Modeller: The target is ribonuclease P protein component, from bacteria.

Target sequence: MLASKYRLKKRMNFARCEIDGRLIQSRSFGVEIYDRKDKDNSRFGFIISTRISKKAVVRNKIKRTISDYIRININMIKNGLDVVFLIKPAILKLNKEQIENEIYEIIIKNLQK

Starting binder, the first reference: SYEELNEILNEVLRLIRRIKASIDANPGLSAETKADLYEELGAFREKVMAMVMSDADPDASIEVAREIRDELRELEREQQ

Predicted complex (target, then binder):
């Protein structure tokens, strides 16, 4: 679970990531990254379509898996970023370790201090 | 590869932004013409987002992104 200060909020901030951010693709998700150019905490958001699953419990588990891994690794992630995870259907075919490995690669290549 | 896909997708996004800036800055365009152009750019962005949220493999996605880029380049030429 991510503390509130690390959660991306407001529709306009999500829109800014989509419109002005850069894209990084992987098997389970795409990632939008917008560099705010400030010193405040990086913020993380998730877009999980009901096309992935109509069951809220499934969508919430995916969100928790990603957000818990980010929380554990927050100290290696640079500040000032707005980051949105765009979930792909393929995530349902992966276990926790596989998902965490994808997140790790995103972090070290794109988000690391 | 995903690296190649990332490069072309980000080129597409930069093109969309550059074209929008040109439209915004063009005093010769009517409000109606600007609205039509913004809608067209929105359709391209929607195509990108649909691909980004799909399970399409990187090679298929690169082909689609190249087509979008070519269409955007043509649109950009029309705005110059």
């Amino acid at each position: 679970m991510l503390a509130s200060k690390y959660r991306l909020k407001k529709r306009m901030n999500f829109a800014r990531c989509e419109i002005d951010g850069r894209l990084i693709q992987s098997r389970s998700f795409g990632v939008e990254i917008y560099d705010r150019k400030d010193k405040d905490n990086s913020r993380f958001g998730f877009i999980i379509s009901t096309r992935i699953s109509k069951k809220a419990v499934v969508r919430n588990k995916i969100k928790r898996t990603i957000s818990d891994y980010i929380r554990i690794n927050i100290n290696m992630i640079k500040n000032g970023l707005d980051v949105v995870f765009l979930i792909k259907p393929a995530i349902l075919k992966l276990n926790k370790e596989q998902i965490e490995n994808e997140i790790y690669e995103i972090i070290i290549k794109n988000l690391q201090k | 590869s995903y690296e190649e896909l990332n490069e072309i997708l980000n080129e597409v996004l930069r093109l969309i932004r550059r074209i929008k800036a040109s439209i915004d800055a063009n005093p010769g365009l009517s409000a109606e013409t600007k609205a039509d152009l913004y809608e067209e750019l929105g359709a391209f962005r929607e195509k990108v987002m649909a691909m980004v949220m799909s399970d399409a493999d990187p090679d298929a996605s690169i082909e689609v992104a190249r087509e979008i880029r070519d269409e955007l380049r043509e649109l950009e030429r029309e705005q110059q």

The structures here, like the changes in binding, are a computational model's predictions, not observations.

Researcher: Start with D55, in the loop after the binder's second helix. Does D55M bring a gain, a loss or no change?

Modeller: A loss, by prediction. In the reference, D55 rests against the target's P89 and A90 and hydrogen-bonds to the backbone of A90. M55 makes no lasting contact with the target. Methionine's side chain can't replace an acid's hydrogen bond, which probably accounts for at least part of the drop. The reference stays as it is.

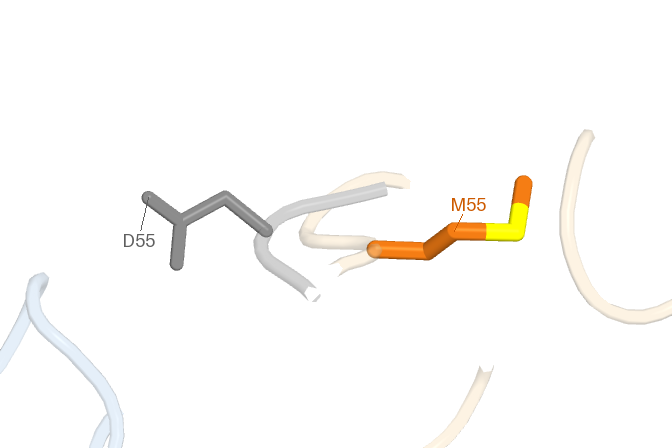
D55M on the binder, with the old side chain in gray and the new one in orange; target residues would be blue, but none is close enough to be drawn. Each close-up shows one of several predicted models, with close polar atoms joined by dashes; the text follows the consensus of the predictions, so the two can differ.

Researcher: Next is M53, near the end of helix 2. Would you expect M53E to loosen the binder's hold on the target?

Modeller: Yes, the model expects it to loosen a great deal. M53 lightly brushes the target's I47, L86, I87, K88 and P89. With E53, the model no longer settles on a trustworthy docked arrangement. A likely reason is that a charged acid sits poorly among mostly greasy neighbors. The reference is unchanged.

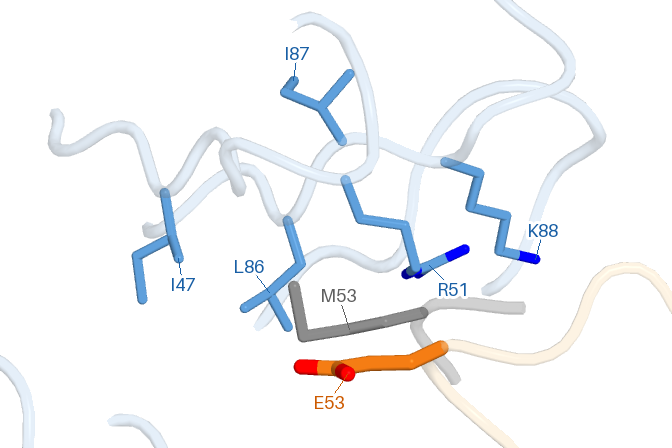
M53E on the binder, beside the target's I47, R51, L86, I87 and K88.

Researcher: Say we engineer L9V into helix 1. Gain, loss, or no real change in binding?

Modeller: A large predicted loss. L9 packs against the target's L23 and Q25, and with V9 the modelled complex becomes unreliable. Valine is also greasy but smaller, so it may fill the contact less well. L9 stays in the reference.

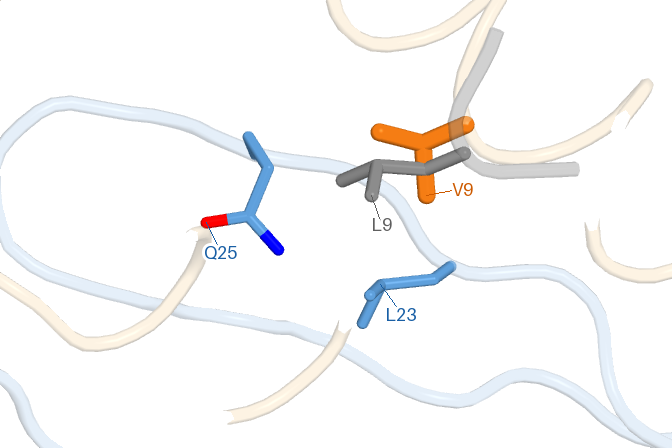
L9V on the binder, beside the target's L23 and Q25.

Researcher: If the binder carried N6V + L9Y + R45I, two swaps in helix 1 and one in helix 2, would its binding get stronger?

Modeller: No, it is predicted to weaken severely. In the reference, N6 packs on the target's I24 and hydrogen-bonds to the backbone of Q25, L9 covers L23 and Q25, and R45 lies against E18. The mutant gives no dependable pose for any of these. V6 and I45 both give up polar groups, which may hurt, but the three swaps can't be judged separately. None is kept.

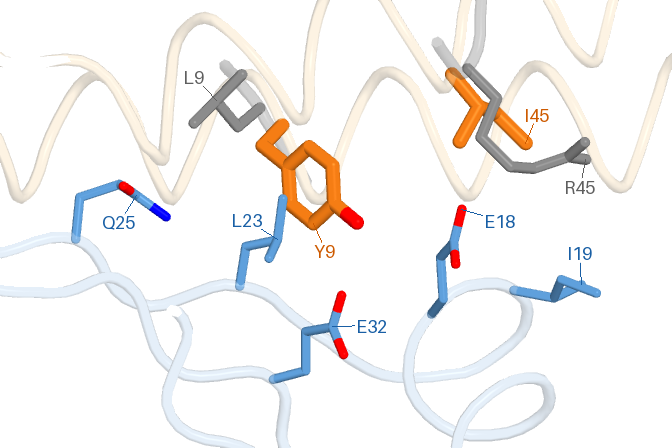
L9Y and R45I on the binder, laid onto the earlier design's pose, beside the target's E18, I19, L23, Q25 and E32.

Researcher: L13 is one turn further along helix 1. Gain, loss or no change from L13Y?

Modeller: A loss, and a large one in the model. Yet the contacts look healthy: Y13 still packs on the target's L23, as L13 does, and N6 even picks up contact with Q25. So the contact list doesn't explain the result. Tyrosine's bulk may carry a cost that the list misses. L13 remains.

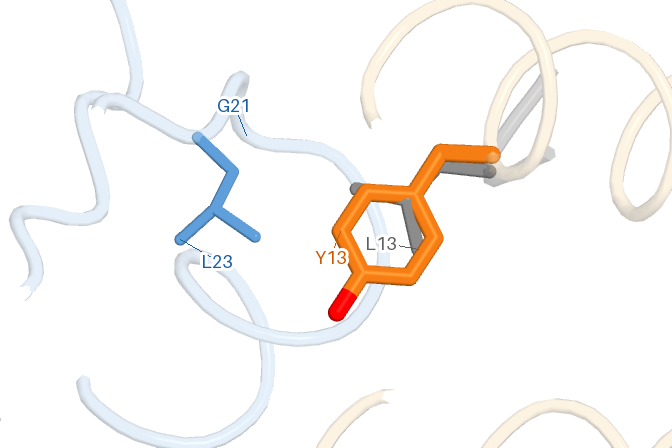
L13Y on the binder, beside the target's G21 and L23.

Researcher: Back to N6, alone this time. Would you expect N6D to loosen the hold?

Modeller: No, the prediction is that it tightens. D6 keeps both of N6's contacts, packing on the target's I24 and hydrogen-bonding to the backbone of Q25. The contacts therefore don't separate the two. One inference is that aspartate's negative charge strengthens the hydrogen bond. N6D is carried forward, and the mutant becomes the reference.

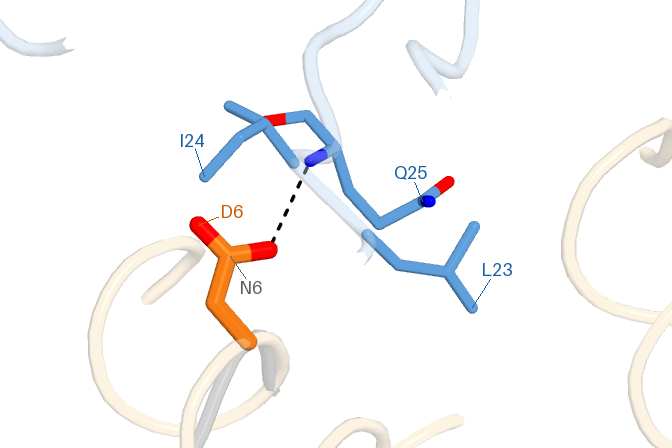
N6D on the binder, beside the target's L23, I24 and Q25.

Researcher: Say we engineer L9A + V48I + D55Q into that new reference. Gain, loss, or no real change?

Modeller: A large loss, according to the model. Before the swaps, L9 packs on the target's L23 and Q25, V48 in helix 2 just grazes L23, and D55 holds P89 and A90, with a hydrogen bond to the A90 backbone. Afterward the pose can't be trusted. Alanine leaves much less greasy surface at 9, a plausible contributor, but the blame can't be divided. All three swaps are dropped.

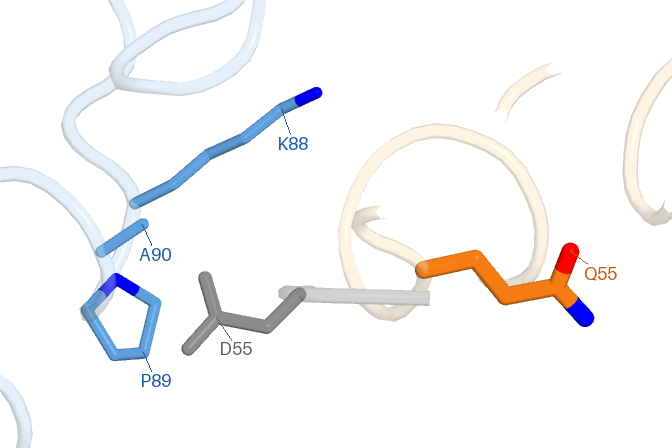
D55Q on the binder, beside the target's K88, P89 and A90.

Researcher: I16 sits on helix 1 without a steady contact of its own. If the binder carried I16Y, would its binding get stronger?

Modeller: No, it is expected to weaken. Y16 doesn't reach the target either. Elsewhere, R45 gains a salt bridge with the target's E18, while M49 loses its packing on L86. That mixed picture doesn't settle why the mutant falls behind. I16 stays.

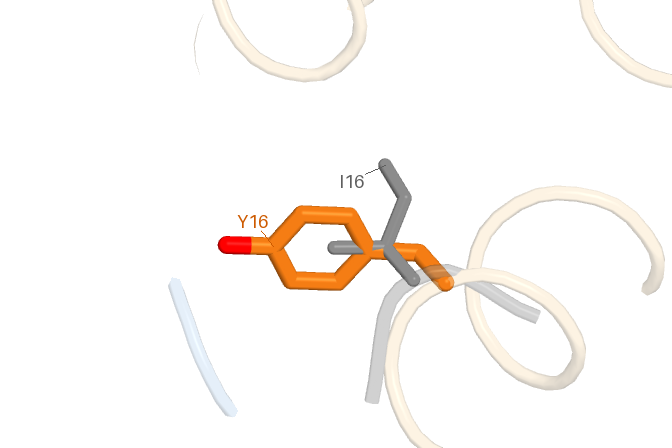
I16Y on the binder; no target residue is close enough to be drawn.

Researcher: What about N10, also in helix 1: gain, loss or no change from N10L?

Modeller: A loss, predicted to be large. N10 packs on the target's R22 and L23 and hydrogen-bonds to the backbone of L23. For L10 there is no pose worth relying on. Leucine's side chain can't form hydrogen bonds, so losing that link to the backbone is the likely problem. N10 stays.

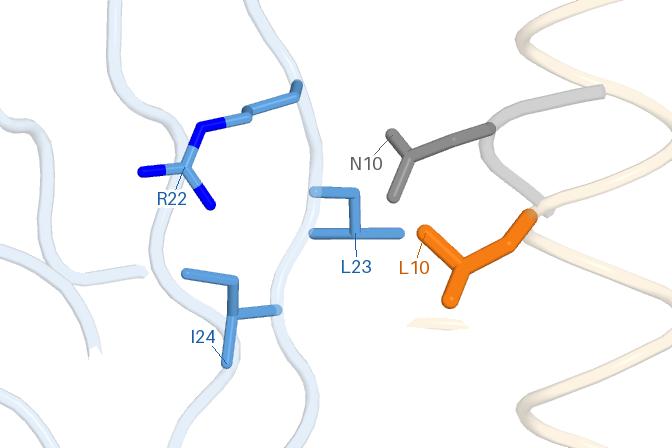
N10L on the binder, beside the target's R22, L23 and I24.

Researcher: Y2 is at the very start of helix 1. Would you expect Y2S to loosen the binder's hold?

Modeller: Yes, by a wide margin in the predictions. Y2 packs on the target's Q25 and S26, whereas S2 makes only slight contact with Q25. Serine is probably too small to cover the same surface. The reference keeps Y2.

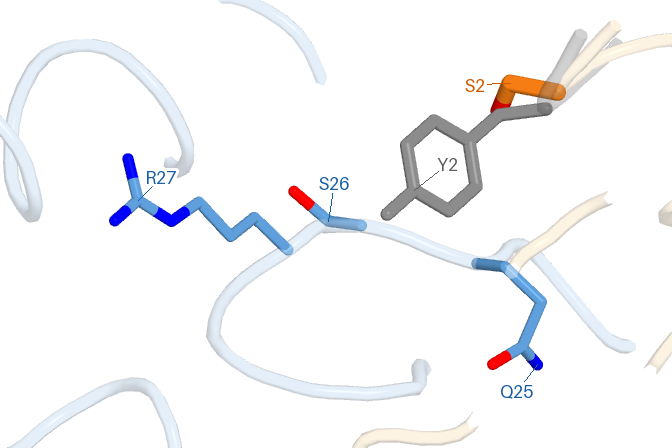
Y2S on the binder, beside the target's Q25, S26 and R27.

Researcher: Say we engineer D6M + L13F + R17I, all in helix 1. Gain, loss, or no real change?

Modeller: A large loss is predicted. In the reference, D6 packs on the target's I24 and hydrogen-bonds to the Q25 backbone, L13 packs on L23, and R17 packs on D20 and hydrogen-bonds to the backbone of I19, D20 and G21. The mutant has no convincing pose. M6 and I17 can't make the hydrogen bonds they replace, which may matter, though no single swap can be singled out. None is adopted.

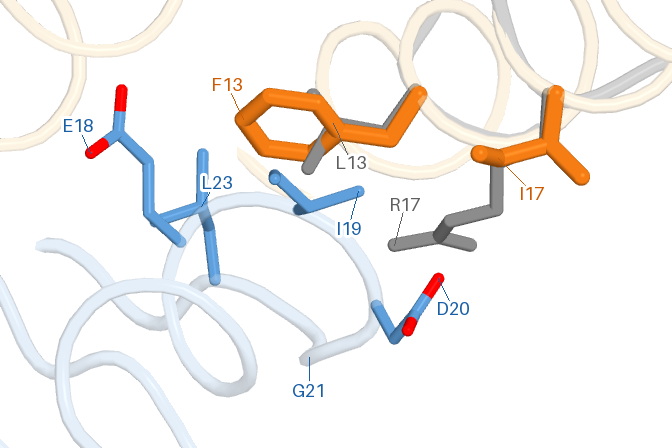
L13F and R17I on the binder, laid onto the earlier design's pose, beside the target's E18, I19, D20, G21 and L23.

Researcher: Return to the loop. If the binder carried D55L alone, would its binding get stronger?

Modeller: No, the model has it weakening. L55 still packs on the target's P89 and A90, but the hydrogen bond to the A90 backbone is gone. M53 gains contact with L86, while M49 loses its own there and V52 lets go of both L23 and L86. The missing hydrogen bond is a reasonable suspect, since D55M lacks it too. D55 stays.

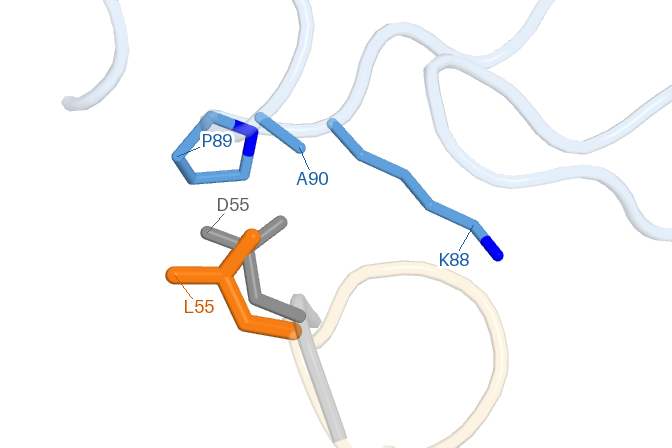
D55L on the binder, beside the target's K88, P89 and A90.

Researcher: And D6L, at the position that now holds aspartate: gain, loss or no change?

Modeller: A loss, again large by prediction. D6 packs on the target's I24 and hydrogen-bonds to the backbone of Q25. L6 leaves the model without a clear pose. Leucine could offer greasy contact but no hydrogen bond, so the polar group seems to be what counts here. D6 stays.

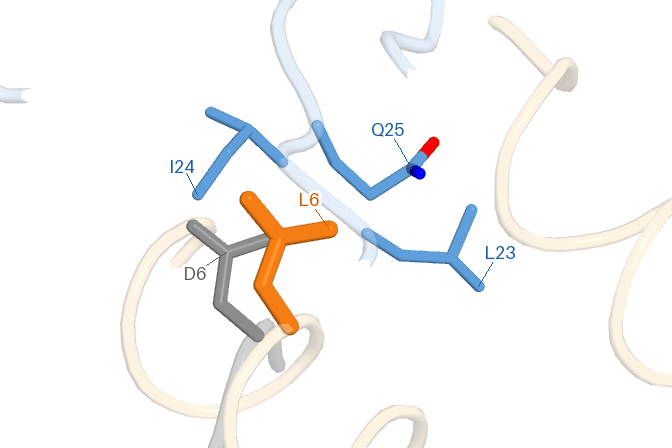
D6L on the binder, laid onto the earlier design's pose, beside the target's L23, I24 and Q25.

Researcher: Would you expect Y2M + L13W + D55Q to loosen the hold?

Modeller: Yes, the computed drop is large. The reference has Y2 on the target's Q25 and S26, L13 on L23, and D55 on P89 and A90 with its backbone hydrogen bond. None of the replacements appears in a pose that can be trusted. Tryptophan's size at 13 is one possible culprit, but the swaps came together, so that is unproven. All three are set aside.

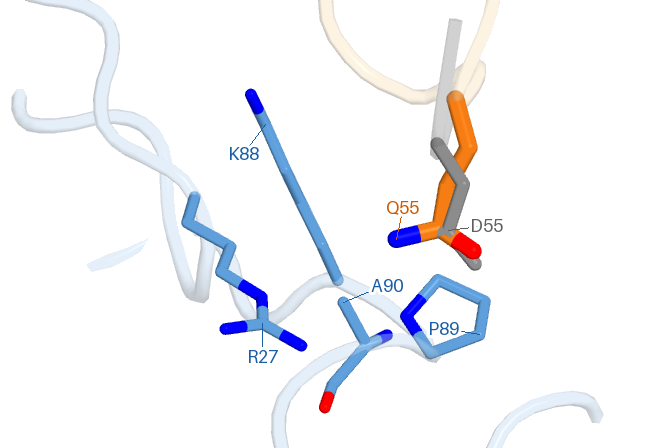
D55Q on the binder, beside the target's R27, K88, P89 and A90.

Researcher: M49 faces the target from the middle of helix 2. Say we engineer M49R. Gain, loss, or no real change?

Modeller: A gain, in the model's view. M49 packs on the target's E18 and L86. R49 keeps E18, gives up L86, and forms salt bridges with both E18 and E32. Positive charge facing two acids is the natural explanation. M49R joins N6D in the reference.

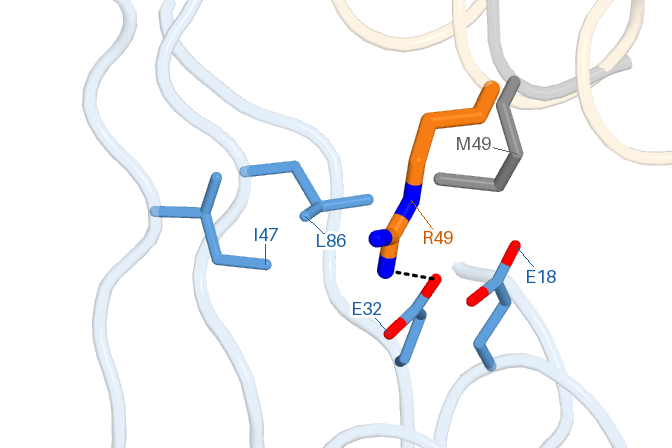
M49R on the binder, beside the target's E18, E32, I47 and L86.

Researcher: If the binder carried L5S + M53Y + S54W, would its binding get stronger?

Modeller: No, it is predicted to weaken. L5's packing on the target's Q25 becomes a hydrogen bond from S5. Y53 packs on L86 and I87, where M53 only brushes the surface, and W54 packs on R51, I52 and P89, where S54 grazes K88 and P89. Y2 also reaches R27, and D6 bonds to Q25 itself. Against that, L13 loses L23, V52 loses L86 and D55 loses P89. Those losses may outweigh the gains, but no one swap can be blamed. The reference stands.

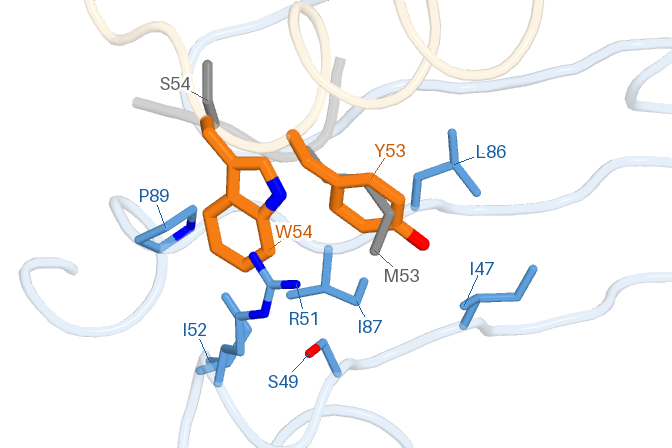
M53Y and S54W on the binder, beside the target's I47, S49, R51, I52, L86, I87 and P89.

Researcher: R45 is one turn before R49 in helix 2. Gain, loss or no change from R45Q?

Modeller: A loss, by prediction. In the current reference R45 packs on the target's I19. Q45 packs on E18 instead and hydrogen-bonds to its backbone, and Y2 gains R27. The contacts alone don't explain the drop. Removing a positive charge near the acidic E18 may be the cost. R45 stays.

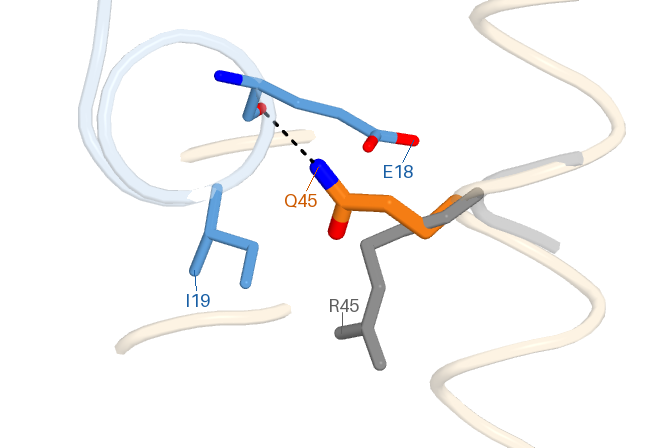
R45Q on the binder, beside the target's E18 and I19.

Researcher: Would you expect Y2M + L13K + E46R to loosen the hold?

Modeller: No, the model says it tightens. M2 keeps Y2's packing on the target's Q25 but not on S26. K13 still packs on L23 and adds hydrogen bonds to the backbone of E18 and G21 and a salt bridge with E32. R46, like E46, has no steady contact. Elsewhere D6 bonds to Q25's side chain, R17 packs on I19 and M53 on I47, while N10 loses R22. K13's positive charge near acids is the most visible improvement, but the gain belongs to the trio. All three swaps are carried forward.

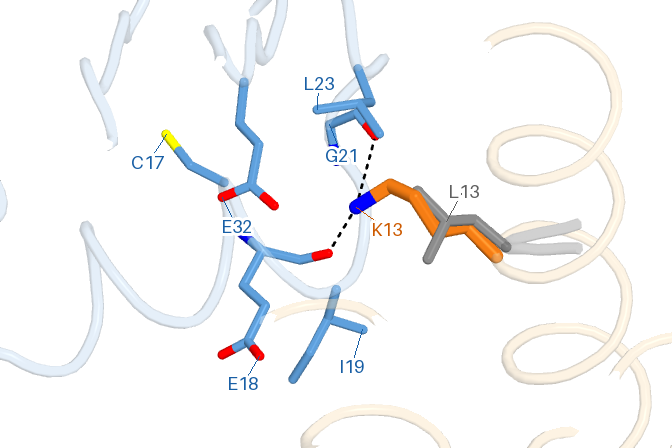
L13K on the binder, beside the target's C17, E18, I19, G21, L23 and E32.

Researcher: Which design is the overall best, then?

Modeller: This last mutant, which carries Y2M, N6D, L13K, E46R and M49R. It is predicted to bind far better than the starting design, with a confidently modelled interface.

Final binder: SMEELDEILNEVKRLIRRIKASIDANPGLSAETKADLYEELGAFRRKVRAMVMSDADPDASIEVAREIRDELRELEREQQ

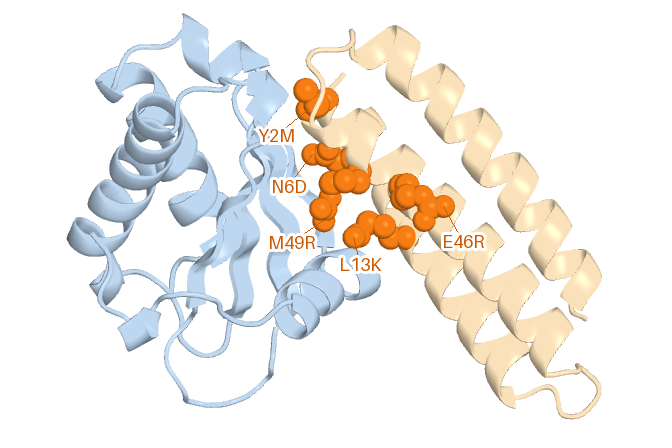
The whole final complex, with the target in pale blue, the binder in pale orange and the side chains that differ from the start as orange spheres.

Researcher: So what does this target want from a binder?

Modeller: The predictions favor four things.

First, polar side chains at 6 and 10 that hydrogen-bond to the target's backbone at Q25 and L23. Aspartate does best at 6, and leucine fails badly at either position.

Second, positive charge toward E18 and E32. R49 has the clearest support, and R45 is better kept than turned into glutamine. K13 looks useful but is tested only alongside other swaps, as is losing R17.

Third, well-fitted greasy contact. L9 covers L23, and even trimming it to valine is costly. V52 and M53 lie against L86, and an acid at 53 is a poor choice. Position 2 needs enough side chain to cover Q25: serine falls short, while methionine appears in both a losing and a winning combination.

Fourth, an aspartate at 55 for the backbone of A90. Methionine and leucine both do worse there, and glutamine is seen only in losing combinations.

Avoid tyrosine at 13, and be wary of phenylalanine and tryptophan there, though those two are never tested alone.